Student: How does the starting design, a minibinder, sit on its target, the bacterial flagellar protein FlgN?

Target sequence: MITTKKTAQDILQEELLKERIAVLTRASERLTQALDTLKGIEAGIDEDMALLKAQGESPEFFGPEYRHRAKLISGVNEKIDQFNTAREYAEVRMYYLIVTREALGLRRHQRIEEFYRIPPRKQRLVER

Starting design: MISIFEIAVKQGMPPEQLEAVFDDAPSDELIERAVDLYLKYSKDEADKKKLIKVRERVLKRRAQ

Tutor: The structures and the effects on binding are all computed, not measured. The binder's first helix lays Ile7 and Gln11 against the target stretch carrying Leu17, Lys18 and Ile21. Its second helix meets target Leu106, Ile112 and Phe115, while Asp23 and Asp24 form salt bridges with target Arg111 and Arg101, respectively. Each new design is built on the best so far, the incumbent, and compared with it.

Student: What happens with Ile4 to Val, Glu16 to Gln and Asp24 to Phe?

Tutor: That design is predicted to bind worse, with no reliable placement on the target. Binder Ile4 only grazes the target, and Glu16 rests on target Phe115. Asp24 bridges to target Arg101 and hydrogen-bonds to the backbone of Arg107 and Arg108. A phenyl ring can do neither, which makes it a suspect, though only one of three.

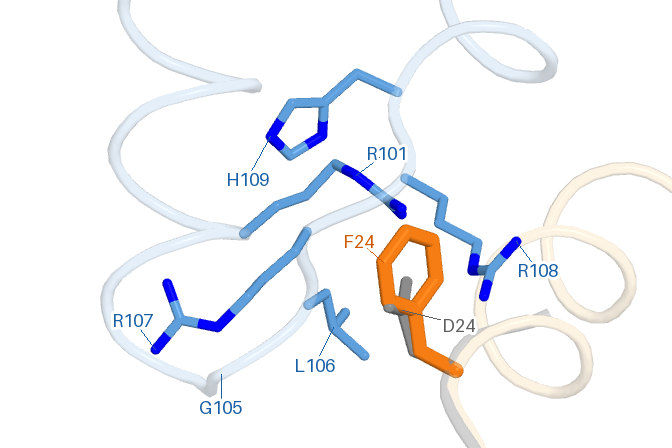
Asp24 to Phe overlaid on the earlier pose near target Arg101, Arg107 and Arg108, with the old side chain gray, the new one orange and target residues blue. Each close-up shows one of several predicted models, with close polar atoms joined by dashes; the description keeps to bonds found in a majority of the models.

Student: And Glu16 to Asp, Glu19 to Asp and Asp24 to Ala?

Tutor: Predicted binding is weaker, and the arrangement is again uncertain. The first two changes shorten acids on the binder's second helix, where Glu19 has no consistent partner. Ala24 removes the carboxylate facing target Arg101, plausibly the costlier loss. The starting design remains the incumbent.

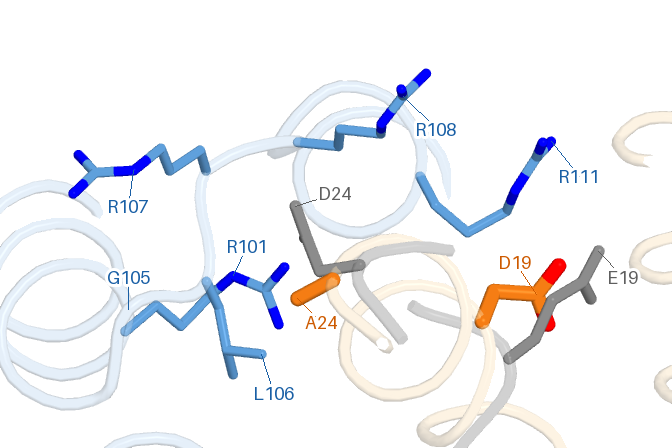
Asp24 to Ala and Glu19 to Asp overlaid on the earlier pose, with target Arg101, Arg108 and Arg111.

Student: What about Gln11 to Met alone?

Tutor: It is computed to be unfavorable. Binder Gln11 touches target Ile21 and hydrogen-bonds to the backbone of Lys18. Methionine lacks the amide for that bond, which may be why no dependable pose emerges.

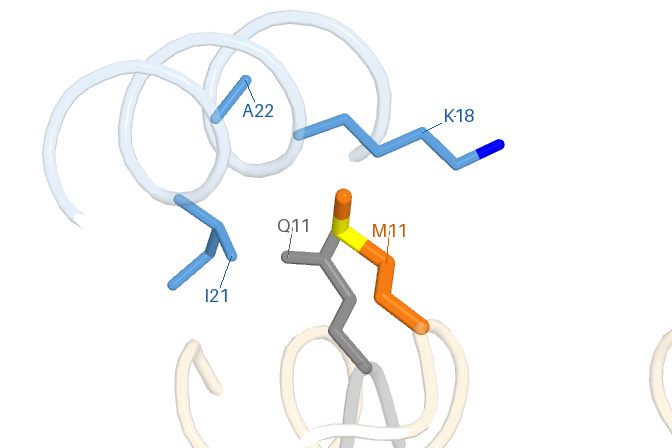
Gln11 to Met beside target Lys18, Ile21 and Ala22.

Student: And Glu16 to Asp by itself?

Tutor: This design is predicted to bind more tightly and becomes the incumbent. The shorter acid only brushes target Phe115 and Tyr116, but binder Glu19 now reaches Phe115, and Asp23 gains a backbone hydrogen bond with target Arg108. The benefit may come from the second helix settling differently.

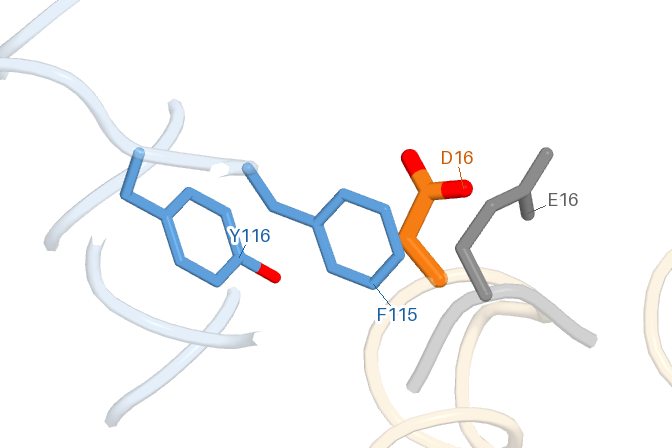
Glu16 to Asp beside target Phe115 and Tyr116.

Student: How do Gln11 to Met, Ala20 to Leu and Ser27 to Asp fare together?

Tutor: Predicted binding is stronger, and all three are carried forward. Binder Ala20 touches target Ile112, whereas Leu20 also reaches Arg111, Phe115 and Tyr116, keeping its backbone hydrogen bond to Arg101. Met11 trades hydrogen bonds for nonpolar contact along target Lys18, Ile21 and Ala22. Asp27, in a loop, has no regular partner, and the binder loses the Asp24 salt bridge and Glu19's contact with target Phe115. Since Met11 alone was unfavorable in the earlier prediction, Leu20's broader coverage is a tempting explanation, but it is not isolated.

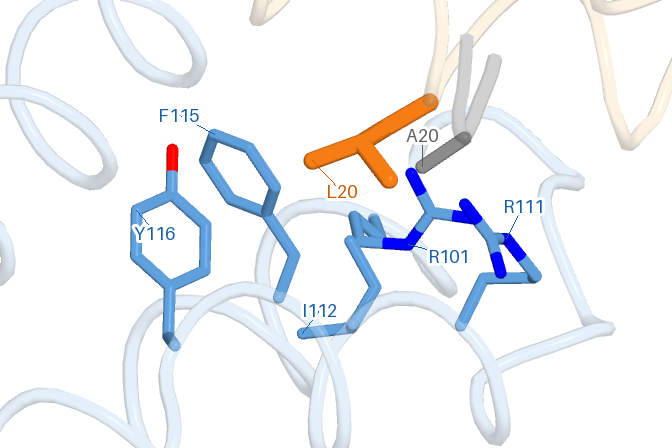
Ala20 to Leu among target Arg101, Arg111, Ile112, Phe115 and Tyr116.

Student: What if Asp16 goes back to Glu?

Tutor: Predicted binding is essentially unchanged, so the incumbent keeps Asp16. Either acid now lies against target Phe115. The earlier preference for the shorter one seems to depend on the surrounding residues.

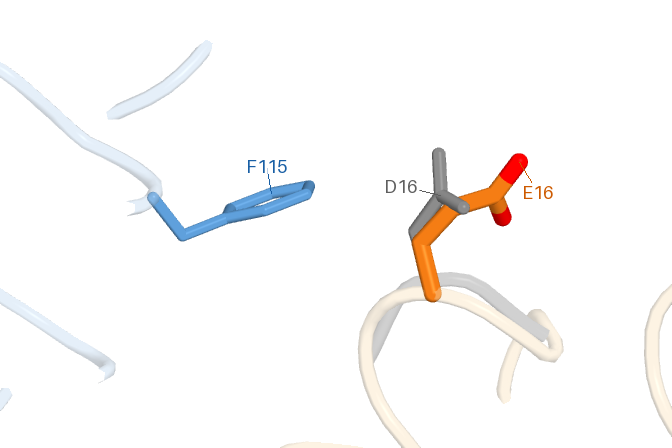
Asp16 to Glu next to target Phe115.

Student: What of Asp23 to Glu, Ala25 to Arg and Arg61 to Lys?

Tutor: The combination is computed to be strongly unfavorable, and its position on the target is unresolved. Binder Asp23 pairs with target Arg111, and Arg61, on the fourth helix, lies against that same arginine despite their like charges. Both replacements keep the charge but alter the geometry. Arg25 adds positive charge at a loop position that had no lasting contact. Any of these could be responsible.

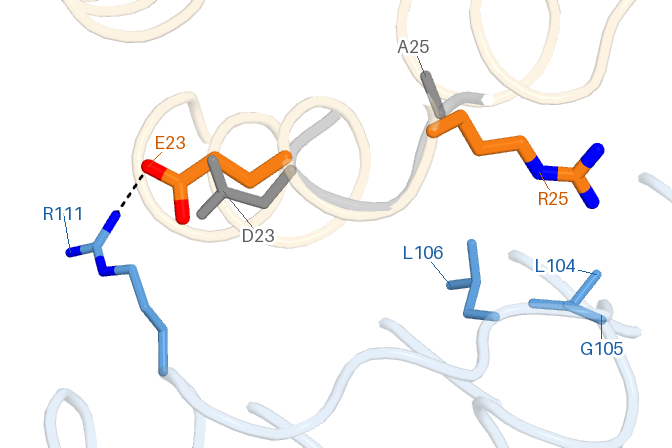
Asp23 to Glu and Ala25 to Arg, with target Leu104, Gly105, Leu106 and Arg111.

Student: And Ala8 to Glu, Lys10 to Phe and Asp24 to Asn?

Tutor: The design is predicted to bind far worse, without a trustworthy pose. Binder Ala8 sits against target Ile21, a poor neighbor for a charge. Phe10 cannot keep Lys10's salt bridge to target Glu14. Asn24 preserves aspartate's shape but drops the negative charge beside the target loop carrying Arg107 and Arg108. These possible costs cannot be separated.

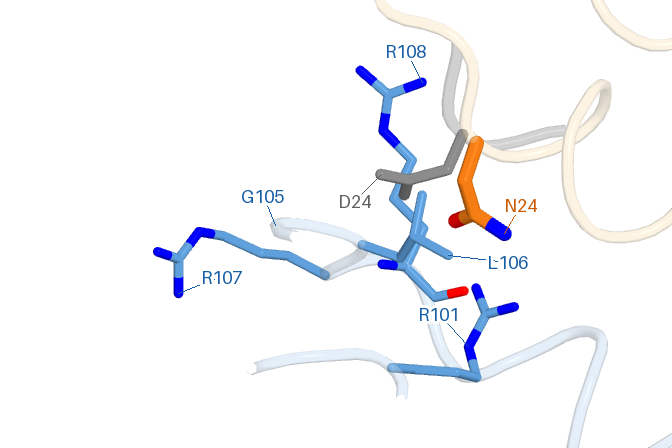
Asp24 to Asn overlaid on the earlier pose, near target Arg101, Leu106, Arg107 and Arg108.

Student: What does Gln17 to Leu do?

Tutor: Predicted binding is much weaker, and no clear arrangement survives. Binder Gln17, on the second helix, lies against target Thr25 and Ser28. Those small hydroxyl-bearing residues probably suit a polar amide better than a branched hydrocarbon.

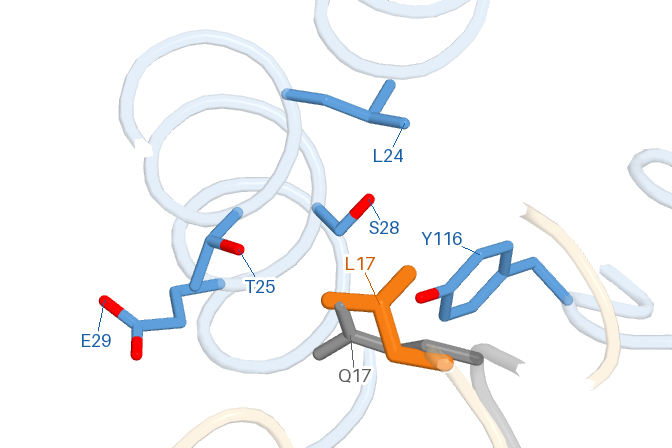
Gln17 to Leu near target Thr25, Ser28 and Tyr116.

Student: How about Lys10 to Ala, Leu30 to Asp and Ile31 to Val?

Tutor: Together they are computed to be very unfavorable. Ala10 escapes the like charge of target Lys6 but gives up the salt bridge to Glu14. Binder positions 30 and 31, on the third helix, stay clear of the target, so changing them might disturb the binder's own fold. Binder Glu19 and Asp24 gain salt bridges to target Arg111 and Arg101, yet the hydrogen bonds involving backbone at Leu20 and Asp24 vanish. Extra charge pairs apparently do not compensate.

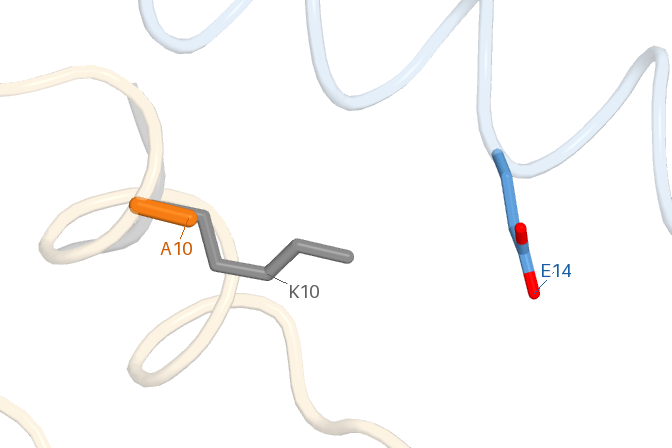
Lys10 to Ala beside target Glu14.

Student: And Pro14 to Tyr, Gln17 to Met and Asp24 to Trp?

Tutor: This one is predicted to bind much more weakly and cannot be placed with confidence. Binder Pro14, in a loop, just skims target Thr25. Met17 removes the amide beside target Thr25 and Ser28, and Trp24 puts a bulky ring where a small acid bonds to the target backbone. Losing either polar group could matter.

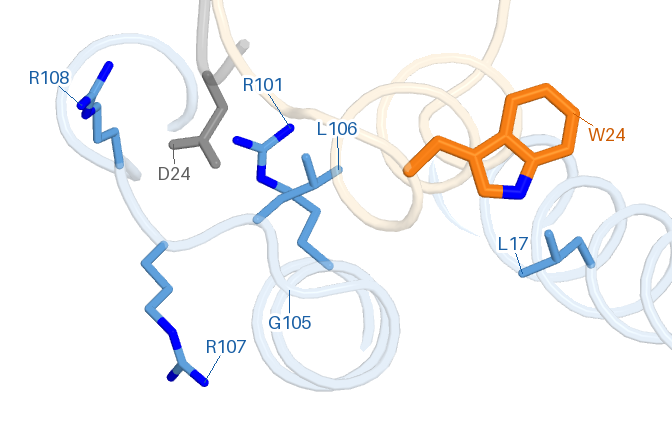
Asp24 to Trp overlaid on the earlier pose, with target Arg101, Leu106, Arg107 and Arg108.

Student: What comes of Ile4 to Met, Ala25 to Glu and Arg61 to Glu?

Tutor: The design is predicted to bind far worse, and its pose is doubtful. Binder Ile4 touches target Leu17, while Ala25 has no stable contact. Glu61 should relieve the repulsion with target Arg111, so that simple charge argument does not explain the result, and the other changes could mask its effect.

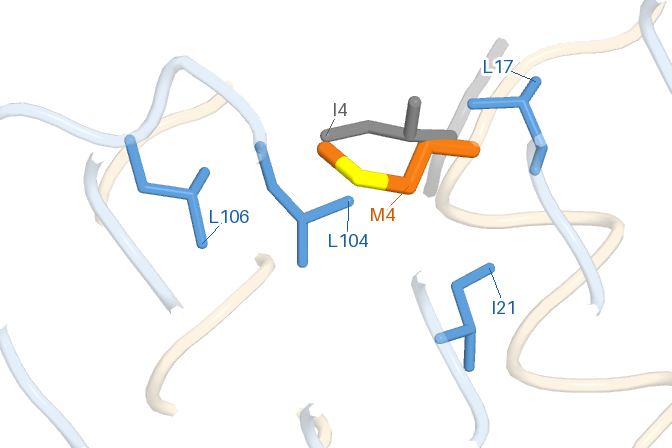
Ile4 to Met among target Leu17, Ile21, Leu104 and Leu106.

Student: And Gln17 to Ser, Leu20 to Glu and Lys40 to Tyr?

Tutor: Predicted binding is far weaker, with no well-defined complex. Binder Glu20 brings a charge to where leucine covers target Ile112, Phe115 and Tyr116, which is likely costly even with Arg111 nearby. Ser17 may be too short to reach target Thr25 and Ser28. Lys40, on the third helix, has no persistent target contact to lose.

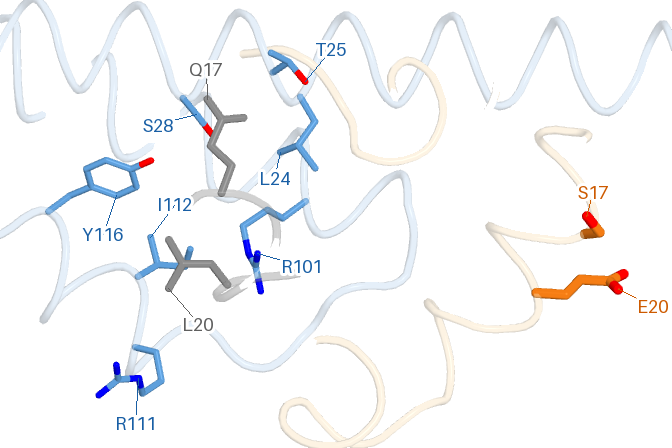
Leu20 to Glu and Gln17 to Ser overlaid on the earlier pose, with target Thr25, Ser28, Ile112 and Tyr116.

Student: What about Ile7 to Val?

Tutor: It is computed to be favorable, giving a new incumbent. Binder Ile7 touches target Glu14, Leu17, Lys18 and Ile21, while valine keeps only Leu17 and Lys18. Binder Ile4 shifts from target Leu17 to Ile21 and Leu104, and Asp24 regains its bridge to Arg101, although Gln17 leaves target Ser28 and Leu20 leaves Tyr116. The smaller side chain may let the binder seat itself better.

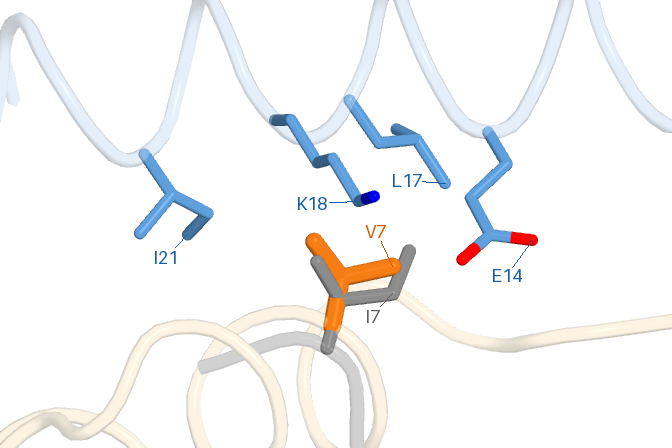
Ile7 to Val beside target Glu14, Leu17, Lys18 and Ile21.

Student: How do Ile4 to Val, Leu20 to Ile and Asp24 to Glu turn out?

Tutor: That design is predicted to bind much worse. Binder Val4 keeps target Leu104 but loses Ile21. Ile20 touches target Phe115 and Tyr116, giving up Arg111, Ile112 and the backbone hydrogen bond to Arg101. Glu24 retains the salt bridge but no longer bonds to the backbone of target Arg107. Each change preserves chemical character, which suggests that length and branching matter too.

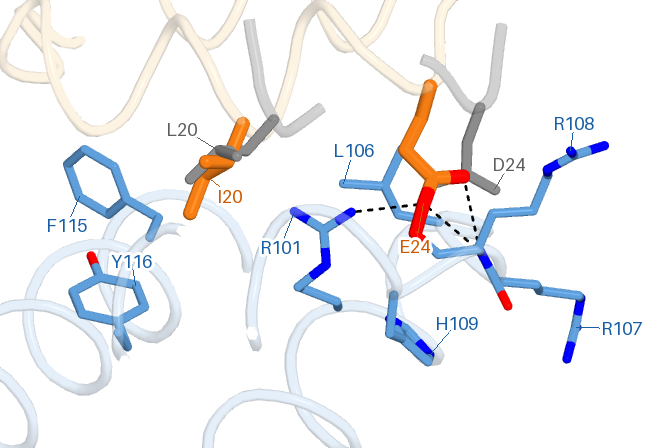
Asp24 to Glu and Leu20 to Ile, with target Arg101, Arg107, Arg108, Phe115 and Tyr116.

Student: And Ile4 to Gln?

Tutor: Predicted binding is much weaker, and the pose becomes unreliable. Binder Ile4 nestles against target Ile21 and Leu104. An amide there would probably shed water without finding hydrogen-bond partners among those hydrocarbon side chains.

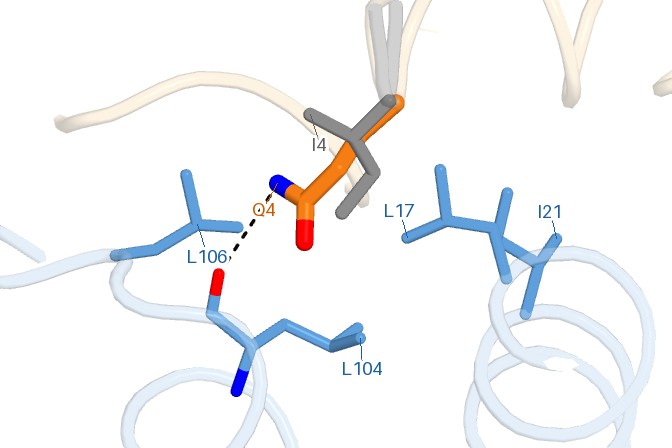
Ile4 to Gln facing target Leu17, Ile21, Leu104 and Leu106.

Student: What about Met1 to Ser, Ile4 to Leu and Pro14 to Thr?

Tutor: The design is predicted to bind better and takes over as the incumbent. Binder Leu4 keeps the contacts with target Ile21 and Leu104. Ser1 only skims target Asp10 and Gln13, where Met1 rested on Gln13, and Thr14, like the proline, has no settled partner. Binder Met13 gains target Leu24, while Lys10 approaches the like charge of target Lys18. These contacts do not clearly explain the gain or single out one change.

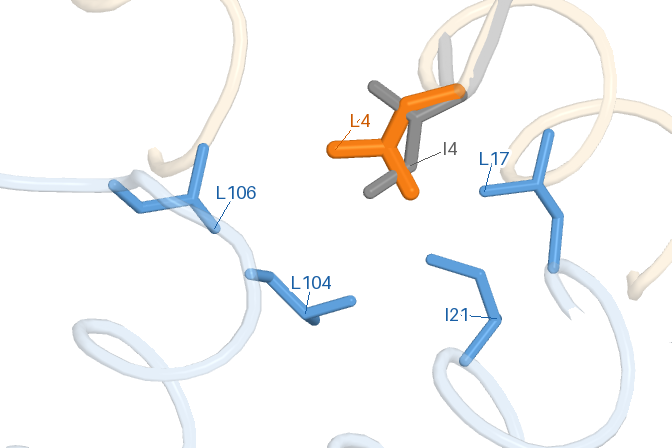
Ile4 to Leu facing target Leu17, Ile21, Leu104 and Leu106.

Student: Which design is best overall?

Tutor: That one, which is predicted to bind far more tightly than the start and has a confidently modelled interface. It carries Ser1, Leu4, Val7, Met11, Thr14, Asp16, Leu20 and Asp27.

Final design: SISLFEVAVKMGMTPDQLELVFDDAPDDELIERAVDLYLKYSKDEADKKKLIKVRERVLKRRAQ

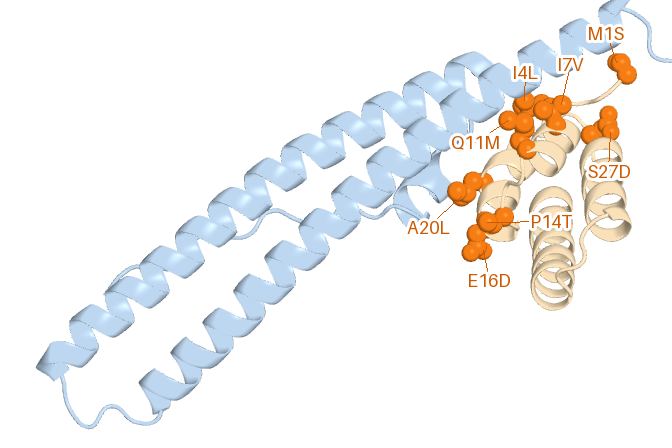
The final complex, with the target pale blue, the binder pale orange and side chains that differ from the start as orange spheres.

Student: So what does this target want from a binder?

Tutor: The predictions favor nonpolar side chains of the right shape along the binder's first helix: leucine at 4 against target Ile21 and Leu104, and a compact valine at 7 against Leu17 and Lys18. Methionine at 11 fits beside target Ile21 and Ala22, though it was favored only in combination. On the second helix, the favored designs have leucine at 20 over target Ile112 and Phe115, glutamine at 17, and either acid at 16.

They also keep binder Asp23 facing target Arg111, Lys10 facing Glu14, and Asp24 both pairing with Arg101 and bonding to the backbone of Arg107 and Arg108. Every design replacing Asp24 is predicted to bind worse, although each carried other changes too.

The clearest things to avoid are glutamine at binder position 4 and leucine at 17, each computed to be very unfavorable alone. More tentatively, the predictions argue against a charge at 20, and against assuming that a similar side chain will serve at 20 or 24.